# Reading a minibinder's interface with an HPr protein, swap by swap

The target is the HPr family phosphocarrier protein from Desulfogranum marinum.

Target sequence: MSQVIASYNIGNSKGVHGRVATKLAEIALEFDVEVLIEHNGSQVSCDSILDVLSMALVHGSEVQVILSGEKARSALVEIGAVLTAENDP

Starting minibinder: QELERIRKIFEKLEEIVEEFKEMLEKQGVDEDKARRIPRMMREYIEIQRRLLAEKSPETRRRYREWRRVFAADPYLREFLRYALRKLRRAL

Folding the sequences together gives this model.
């Protein structure tokens, strides 16, 4: 079982809003990985768009992501790109 | 503001389910698939609603089971991928 962990600062000026949350769910499904986001002691799965939105991650928020699955390393590249991007996906 | 975003997400998901029903009717898929796909998408909507209202271990377990069913069937997974892509573009 492969697990990878990384930290990012949210790059989008609107934070992790609906379009970002949906893209994270798309990546998790595409790579068949579980993607957990941890912030301030709270942890949610990217499979739940509404749970991600409930974290209210704003620009500059520091998050830890925990990816599990055979393609976790490949998925991490895409997840990190989405989380740090200034523009909407 | 947050409630409005959540309301918009649910509204769009229900629209997507109706679009799937129309697509399935045009494609002539068998009756079991034509019934299963919209049912599973509505179950996803209900799980999301329940997670928002209550964060119970039971609801989390139901979500994992739902995901397992979709992940095991490439046909259902493609419909979910399509639905997520369409939802993202609407938001």
């Amino acid at each position: 079982m492969s697990q990878v962990i990384a930290s990012y600062n949210i790059g989008n000026s609107k934070g992790v809003h609906g379009r970002v949350a949906t893209k994270l769910a798309e990546i998790a499904l595409e790579f068949d990985v579980e993607v957990l986001i941890e912030h301030n002691g709270s942890q949610v799965s990217c499979d739940s768009i509404l749970d991600v939105l409930s974290m209210a991650l704003v620009h500059g928020s520091e998050v830890q992501v925990i990816l599990s699955g055979e393609k976790a390393r490949s998925a991490l590249v895409e997840i990190g790109a989405v989380l740090t991007a200034e523009n909407d996906p | 503001q947050e409630l409005e975003r959540i309301r918009k997400i649910f509204e769009k998901l229900e629209e997507i389910v109706e679009e799937f029903k129309e697509m399935l009717e045009k494609q002539g898929v068998d009756e079991d698939k034509a019934r299963r796909i919209p049912r599973m998408m509505r179950e996803y909507i209900e799980i999301q609603r329940r997670l928002l209202a209550e964060k119970s271990p039971e609801t989390r377990r139901r979500y994992r089971e739902w995901r397992r069913v979709f992940a095991a069937d490439p046909y259902l997974r493609e419909f979910l991928r399509y639905a997520l892509r369409k939802l993202r573009r609407a938001l």

Every structure and every change in binding described here is a computer prediction rather than a measurement.

## Round 1: Ile9→Val + Glu43→Arg

What impact does Ile9→Val + Glu43→Arg have on the binder's predicted binding strength?

Result: It decreases. The binder's Ile9, on helix 1, rests against the target's Leu50, while the binder's Glu43, on helix 2, has no steady partner. The variant cannot be placed on the target with confidence. Valine's shorter side chain may weaken a hydrophobic contact, but the charge reversal could also be responsible. We keep the starting design.

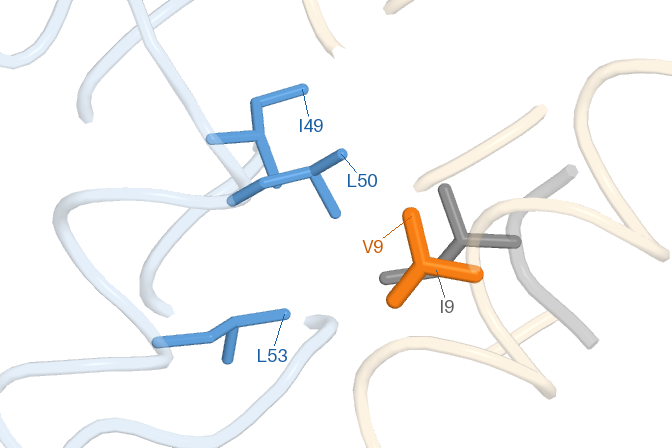
Ile9→Val near the target's Ile49, Leu50 and Leu53, with the old side chain gray, the new one orange and target residues blue. In every panel, a dashed line is a polar contact in that particular model; the text goes by what most predictions agree on, which may be fewer bonds.

## Round 2: Lys55→Trp + Tyr63→Thr

Is Lys55→Trp + Tyr63→Thr expected to let the binder engage the target more strongly?

Result: No, less strongly. The binder's Tyr63, on helix 3, lies against the target's Asp47 and hydrogen-bonds to its backbone. Lys55, in a binder loop, only grazes the target's Asp51. After the swaps, no reliable arrangement emerges. Threonine probably lacks tyrosine's reach, though the bulky tryptophan may contribute. Neither swap is kept.

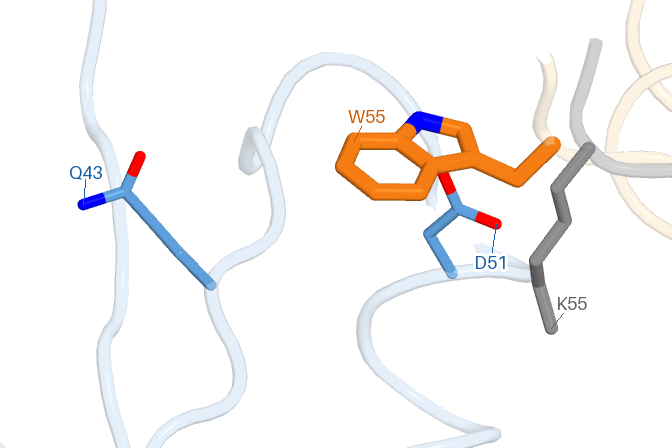
Lys55→Trp, overlaid on the earlier design's pose, with the target's Gln43 and Asp51.

## Round 3: Tyr63→Gln + Leu87→Glu

What happens to predicted affinity when Tyr63→Gln + Leu87→Glu is introduced?

Result: Affinity falls in the model, and the binder's placement is again uncertain. Glutamine can form hydrogen bonds but has no ring to lay against the target's Asp47. The binder's Leu87, on helix 4, brushes the target's Thr22 and Ile49, where a charge may be unwelcome. Either swap could matter, and the starting design stays.

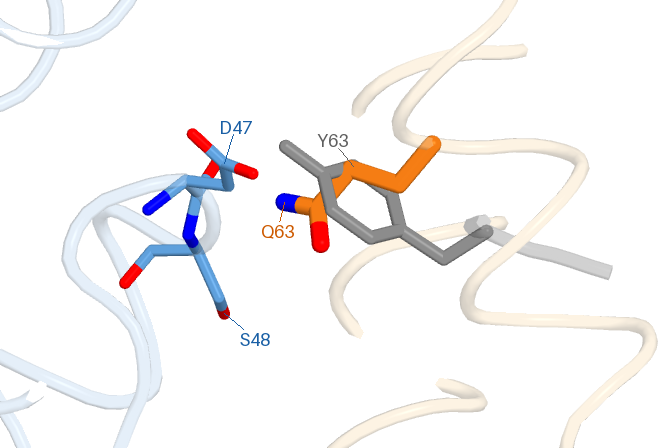
Tyr63→Gln with the target's Asp47 and Ser48.

## Round 4: Arg5→Glu + Arg67→Tyr

Is predicted binding impaired by Arg5→Glu + Arg67→Tyr?

Result: Not at all; it is greatly enhanced. On binder helix 1, Arg5 hardly reaches the target's His17, whereas Glu5 settles against His17 and Gly18 and hydrogen-bonds to the Gly18 backbone. Gly18 begins a target helix, where exposed backbone NH groups often welcome a carboxylate.

On binder helix 3, Tyr67 gives up arginine's salt bridge to the target's Asp47 but still lies against that residue. The binder's Arg77 adds contacts with the target's Asp32 and Leu29 backbone, and its Leu87 meets the target's Thr22. We cannot divide the credit between the swaps, and both enter the best design so far.

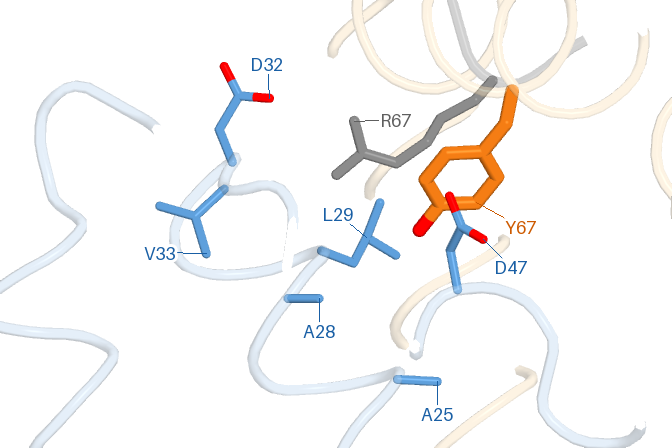
Arg67→Tyr with target residues including Leu29, Asp32 and Asp47.

## Round 5: Arg85→Gln

Is the Arg85→Gln variant predicted to bind more strongly than the best design so far?

Result: No, it is about equivalent. At this position on binder helix 4, either side chain only skims the target's Glu26, so the positive charge seems to contribute little. A new contact between the binder's Gln48 and the target's Ser48 brings no evident gain. Arg85 stays.

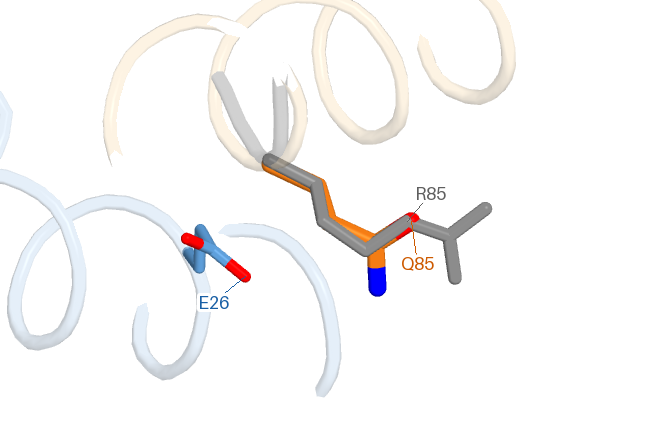
Arg85→Gln beside the target's Glu26.

## Round 6: Glu2→Asn

How does Glu2→Asn affect computed binding strength?

Result: It is essentially unaffected. Glu2, at the start of binder helix 1, lightly touches the target's Leu53 and Ser54, and asparagine grazes only Leu53. The position looks peripheral. Although the binder's Arg77 gains a salt bridge to the target's Asp32, the swap is not carried forward.

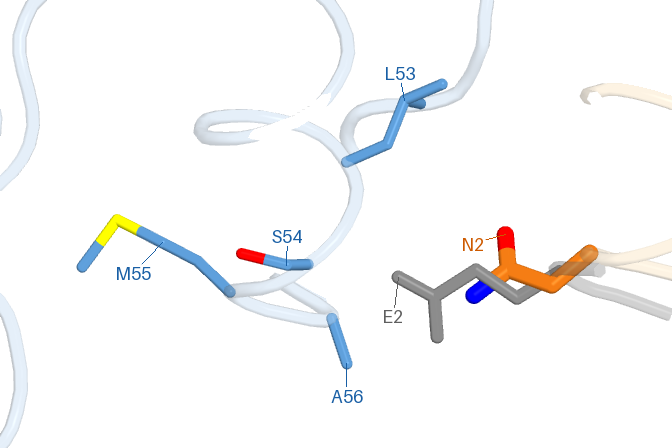
Glu2→Asn with the target's Leu53, Ser54, Met55 and Ala56.

## Round 7: Glu5→Trp

Will Glu5→Trp let the modelled binder engage the target more strongly?

Result: No, less strongly. Tryptophan still lies against the target's His17 and Gly18, but the hydrogen bond to the Gly18 backbone disappears. The binder's Arg81 also loses contact with the target's Leu29. A large ring apparently cannot replace a carboxylate at the start of this target helix, so Glu5 stays.

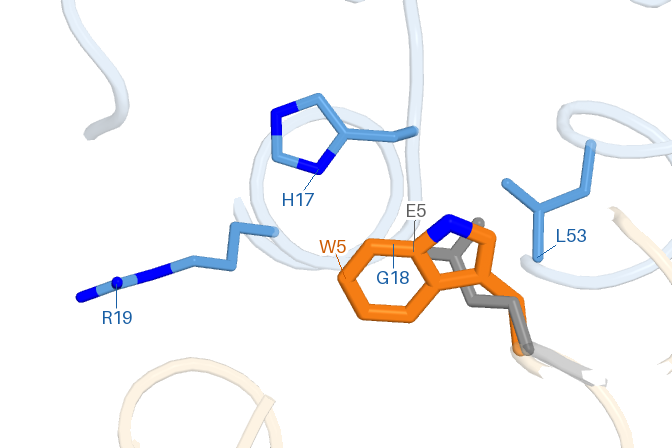
Glu5→Trp with the target's His17, Gly18, Arg19 and Leu53.

## Round 8: Arg64→Asn + Arg77→Ile

What happens to computed affinity with Arg64→Asn + Arg77→Ile?

Result: It falls sharply. Arg64, on binder helix 3, forms salt bridges with the target's Glu34 and Asp47 and a hydrogen bond with Ser45. Arg77, on binder helix 4, touches the target's Leu29 and Asp32 and hydrogen-bonds to the Leu29 backbone. The variant has no dependable docking position. Shorter, uncharged side chains probably serve this acidic surface poorly, though we cannot tell which loss matters more. Both arginines stay.

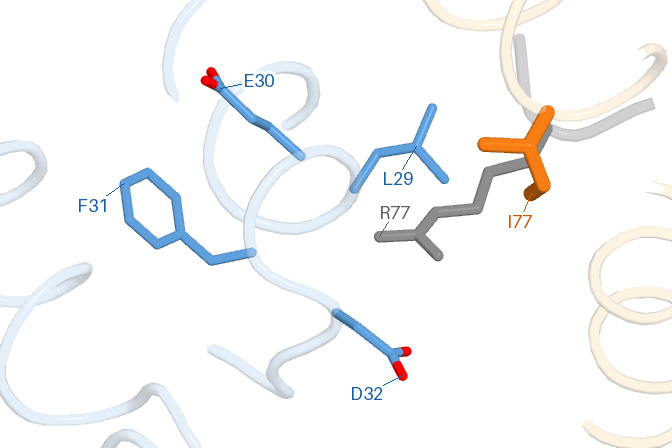
Arg77→Ile with the target's Leu29, Glu30, Phe31 and Asp32.

## Round 9: Glu5→Tyr

Does Glu5→Tyr impair predicted binding?

Result: Yes, it does. Tyrosine keeps both the contact with the target's Gly18 and the backbone hydrogen bond, but loses His17. Since tyrosine and tryptophan both fall short, the hydrogen bond alone cannot explain the preference. Glutamate's negative charge or slimmer shape would fit both results, and we retain it.

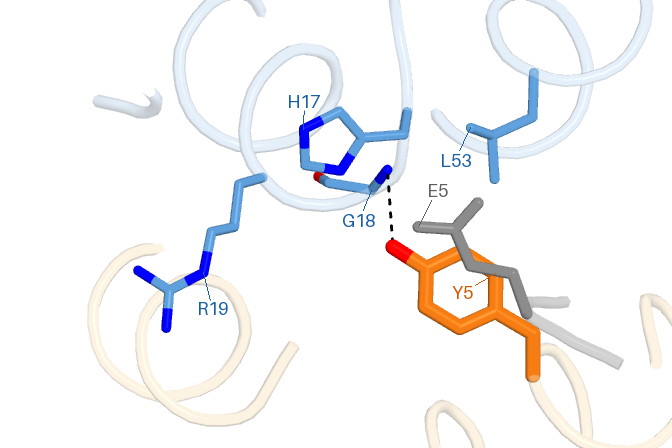
Glu5→Tyr with the target's His17, Gly18, Arg19 and Leu53.

## Round 10: Ala71→Lys

Is the Ala71→Lys variant a stronger predicted binder than the best design so far?

Result: Yes, much stronger. Ala71, on binder helix 3, scarcely reaches the target's Leu29. Lysine lies against Leu29 and forms a salt bridge with the target's Asp32. The likely advantage is that its hydrocarbon stem suits the leucine while its charged tip suits the acid.

Other contacts shift too. The binder's Ile9, Arg60 and Arg64 gain packing against the target's Ile49, Asp51 and Ser45, respectively, while some contacts from binder helix 4 drop away. Lys71 joins the best design so far.

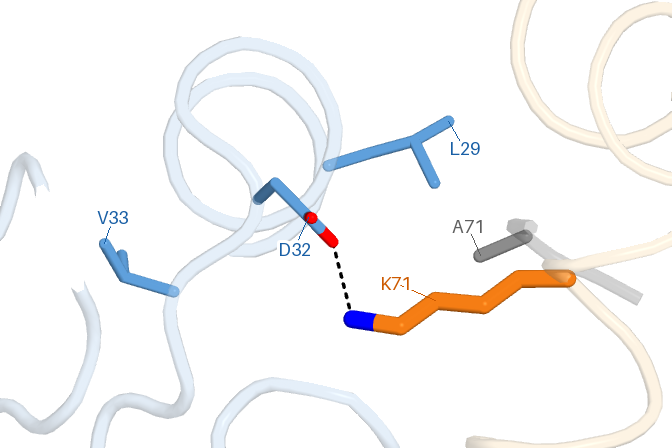
Ala71→Lys with the target's Leu29, Asp32 and Val33.

## Round 11: Phe20→Tyr + Gln48→Met

What does Phe20→Tyr + Gln48→Met do to predicted binding strength?

Result: It is about unchanged. Position 20, on binder helix 1, has no steady target contact with either ring. On helix 2, Gln48 just brushes the target's Leu50, whereas methionine nestles against Ile49 and Leu50. That looks like a good hydrophobic match, yet added contact need not improve the prediction. Neither swap is kept.

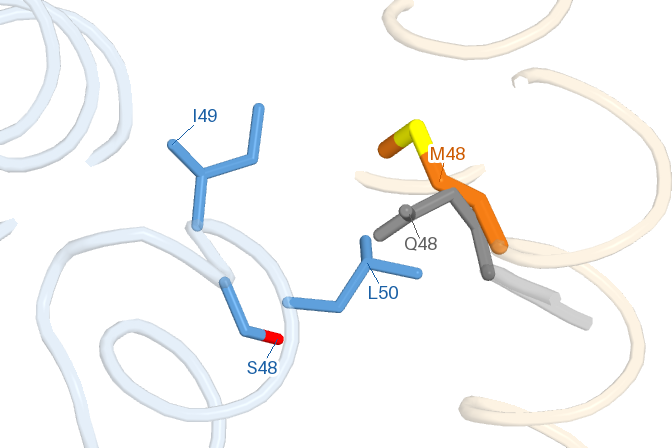
Gln48→Met with the target's Ser48, Ile49 and Leu50.

## Round 12: Pro57→Gly

Should we expect Pro57→Gly to make the binder engage more strongly?

Result: No, far less strongly in the model. Neither residue makes steady contact with the target, so direct contacts cannot explain this. Pro57 sits near the start of binder helix 3, and replacing rigid proline with flexible glycine may loosen that region. Consistent with this, the packing recently gained by the binder's Ile9, Arg60 and Arg64 disappears, although other contacts form. Pro57 stays.

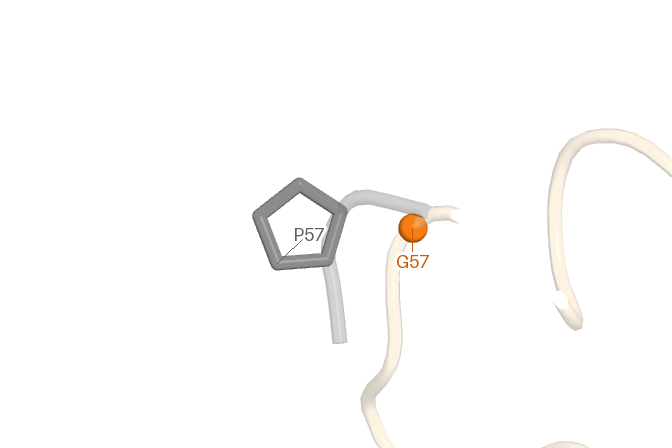
Pro57→Gly, with no target residue close enough to draw.

## Round 13: Leu51→Tyr

What happens to modelled affinity when Leu51→Tyr is introduced?

Result: It falls. Leu51, on binder helix 2, grazes the target's Ser48 and Asp51. Tyrosine presses against Asp51 and hydrogen-bonds to it, but the binder's Arg60 loses its packing and salt bridge with that same acid. The binder's Phe10 also loses the target's Leu50. The new bond seems to displace more useful contacts, and Leu51 stays.

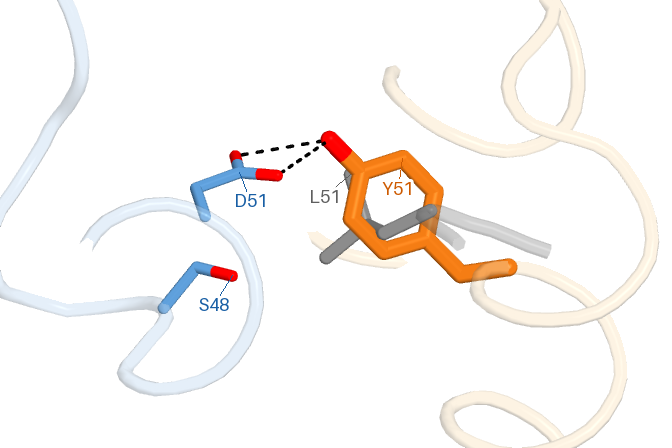
The binder's Leu51→Tyr with the target's Ser48 and Asp51.

## Round 14: Leu52→Ala

Is computed binding impaired by Leu52→Ala?

Result: No, it is preserved. On binder helix 2, leucine and alanine alike make only glancing contact with the target's Leu50, so the larger side chain appears dispensable at the interface. With no gain, the best design so far is unchanged.

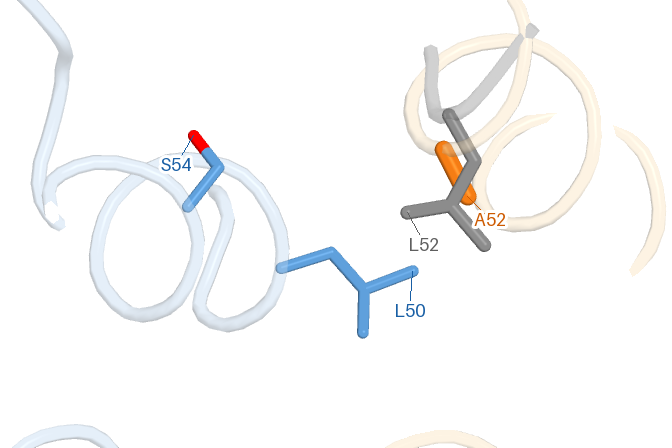
Leu52→Ala with the target's Leu50 and Ser54.

## Round 15: Arg81→Lys

Does the Arg81→Lys variant surpass the best design so far in predicted binding?

Result: No, the two are about equivalent. Both side chains reach from binder helix 4 to the target's Leu29, presumably using their similar hydrocarbon stems. The binder's Arg77 loses its salt bridge to the target's Asp32 at no apparent cost. Arg81 stays.

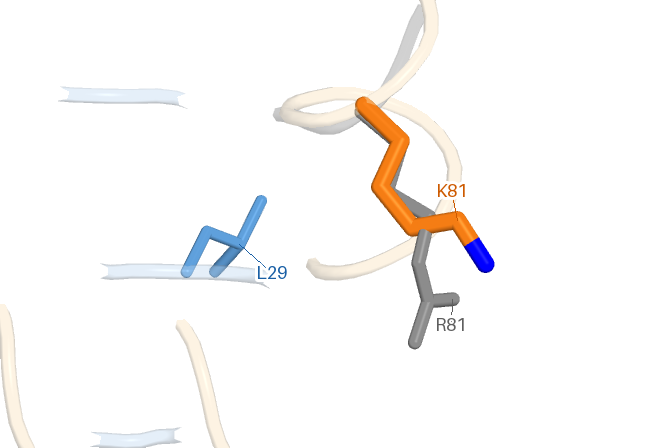
Arg81→Lys beside the target's Leu29.

## Round 16: Glu2→Leu + Thr59→Leu

What impact does Glu2→Leu + Thr59→Leu have on modelled binding strength?

Result: It stays about the same. The binder's Leu2 rests on the target's Leu53, which glutamate only skims, while position 59 on binder helix 3 still has no steady partner. The binder's Arg60, Arg64 and Arg77 lose some contacts, perhaps offsetting the new hydrophobic pairing. Neither swap is kept.

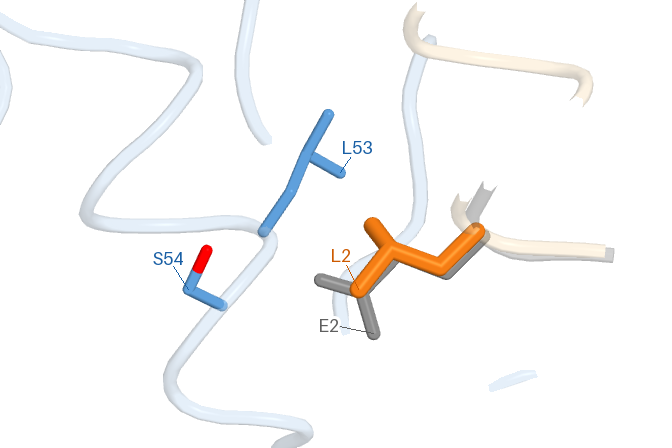
Glu2→Leu with the target's Leu53 and Ser54.

## Round 17: Lys55→Trp + Arg89→Lys

Will Lys55→Trp + Arg89→Lys let the binder engage more strongly in the prediction?

Result: No, far less strongly. In the binder loop, Lys55 hardly touches the target's Ser54, while tryptophan spreads across Leu50, Asp51 and Ser54. On binder helix 4, Arg89 grazes the target's Arg19, and lysine brings its positive charge close to that arginine. Repulsion may hurt, as may covering an acid with a bulky ring. Tryptophan here also accompanies the decline in round 2, but is never tested alone. Both swaps are dropped.

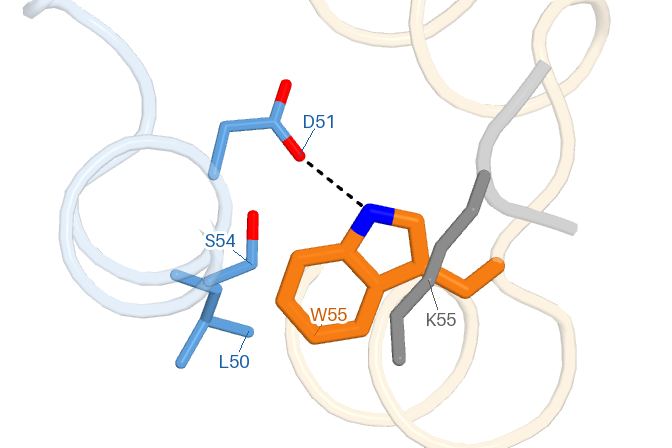
Lys55→Trp with the target's Leu50, Asp51 and Ser54.

## What this target wants from a binder

The best design overall carries Arg5→Glu + Arg67→Tyr + Ala71→Lys. It is predicted to bind far better than the start, with a confidently modelled interface.

Final sequence: QELEEIRKIFEKLEEIVEEFKEMLEKQGVDEDKARRIPRMMREYIEIQRRLLAEKSPETRRRYREWYRVFKADPYLREFLRYALRKLRRAL

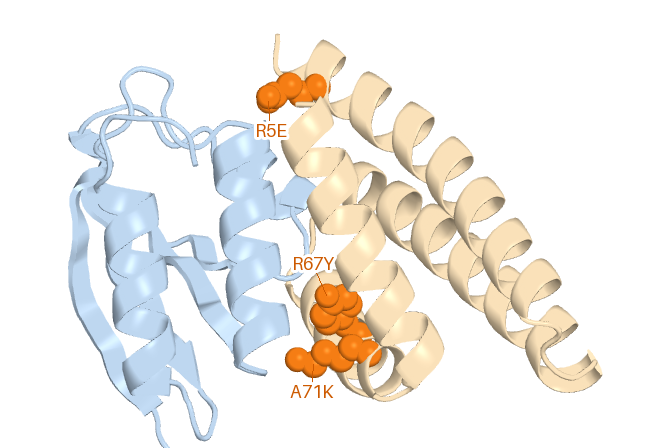
The whole final complex, with the target pale blue, the binder pale orange and side chains that differ from the start as orange spheres.

On binder helix 1, the predictions favor glutamate over large aromatics at position 5, facing the target's Gly18 backbone. The binder's hydrophobic Ile6, Ile9 and Phe10 cover the target's Ile49 and Leu50.

On binder helix 3, they favor long, positive side chains: Arg60, Arg64 and Lys71 pair with the target's Asp51, Glu34 and Asp32, respectively, though only Lys71 is tested alone. The binder's Tyr63 and Tyr67 lie against the target's Asp47.

On binder helix 4, long or hydrophobic side chains complete the modelled interface. Arg77, Leu80 and Arg81 gather around the target's Leu29, while the binder's Leu84 and Arg88 lie along the same target helix, Arg88 forming a salt bridge with its Glu26.

The predictions discourage glycine in place of the binder's Pro57 and tyrosine in place of its Leu51. Paired swaps suggest, less directly, preserving the binder's Ile9, Tyr63, Arg64 and Arg77, avoiding tryptophan at 55, and bringing no further positive charge close to the target's Arg19. The swaps tried at binder positions 2, 20, 48, 52, 59, 81 and 85 change little. Overall, the predictions favor side chains that match the local chemistry without displacing the contacts that already carry the interface.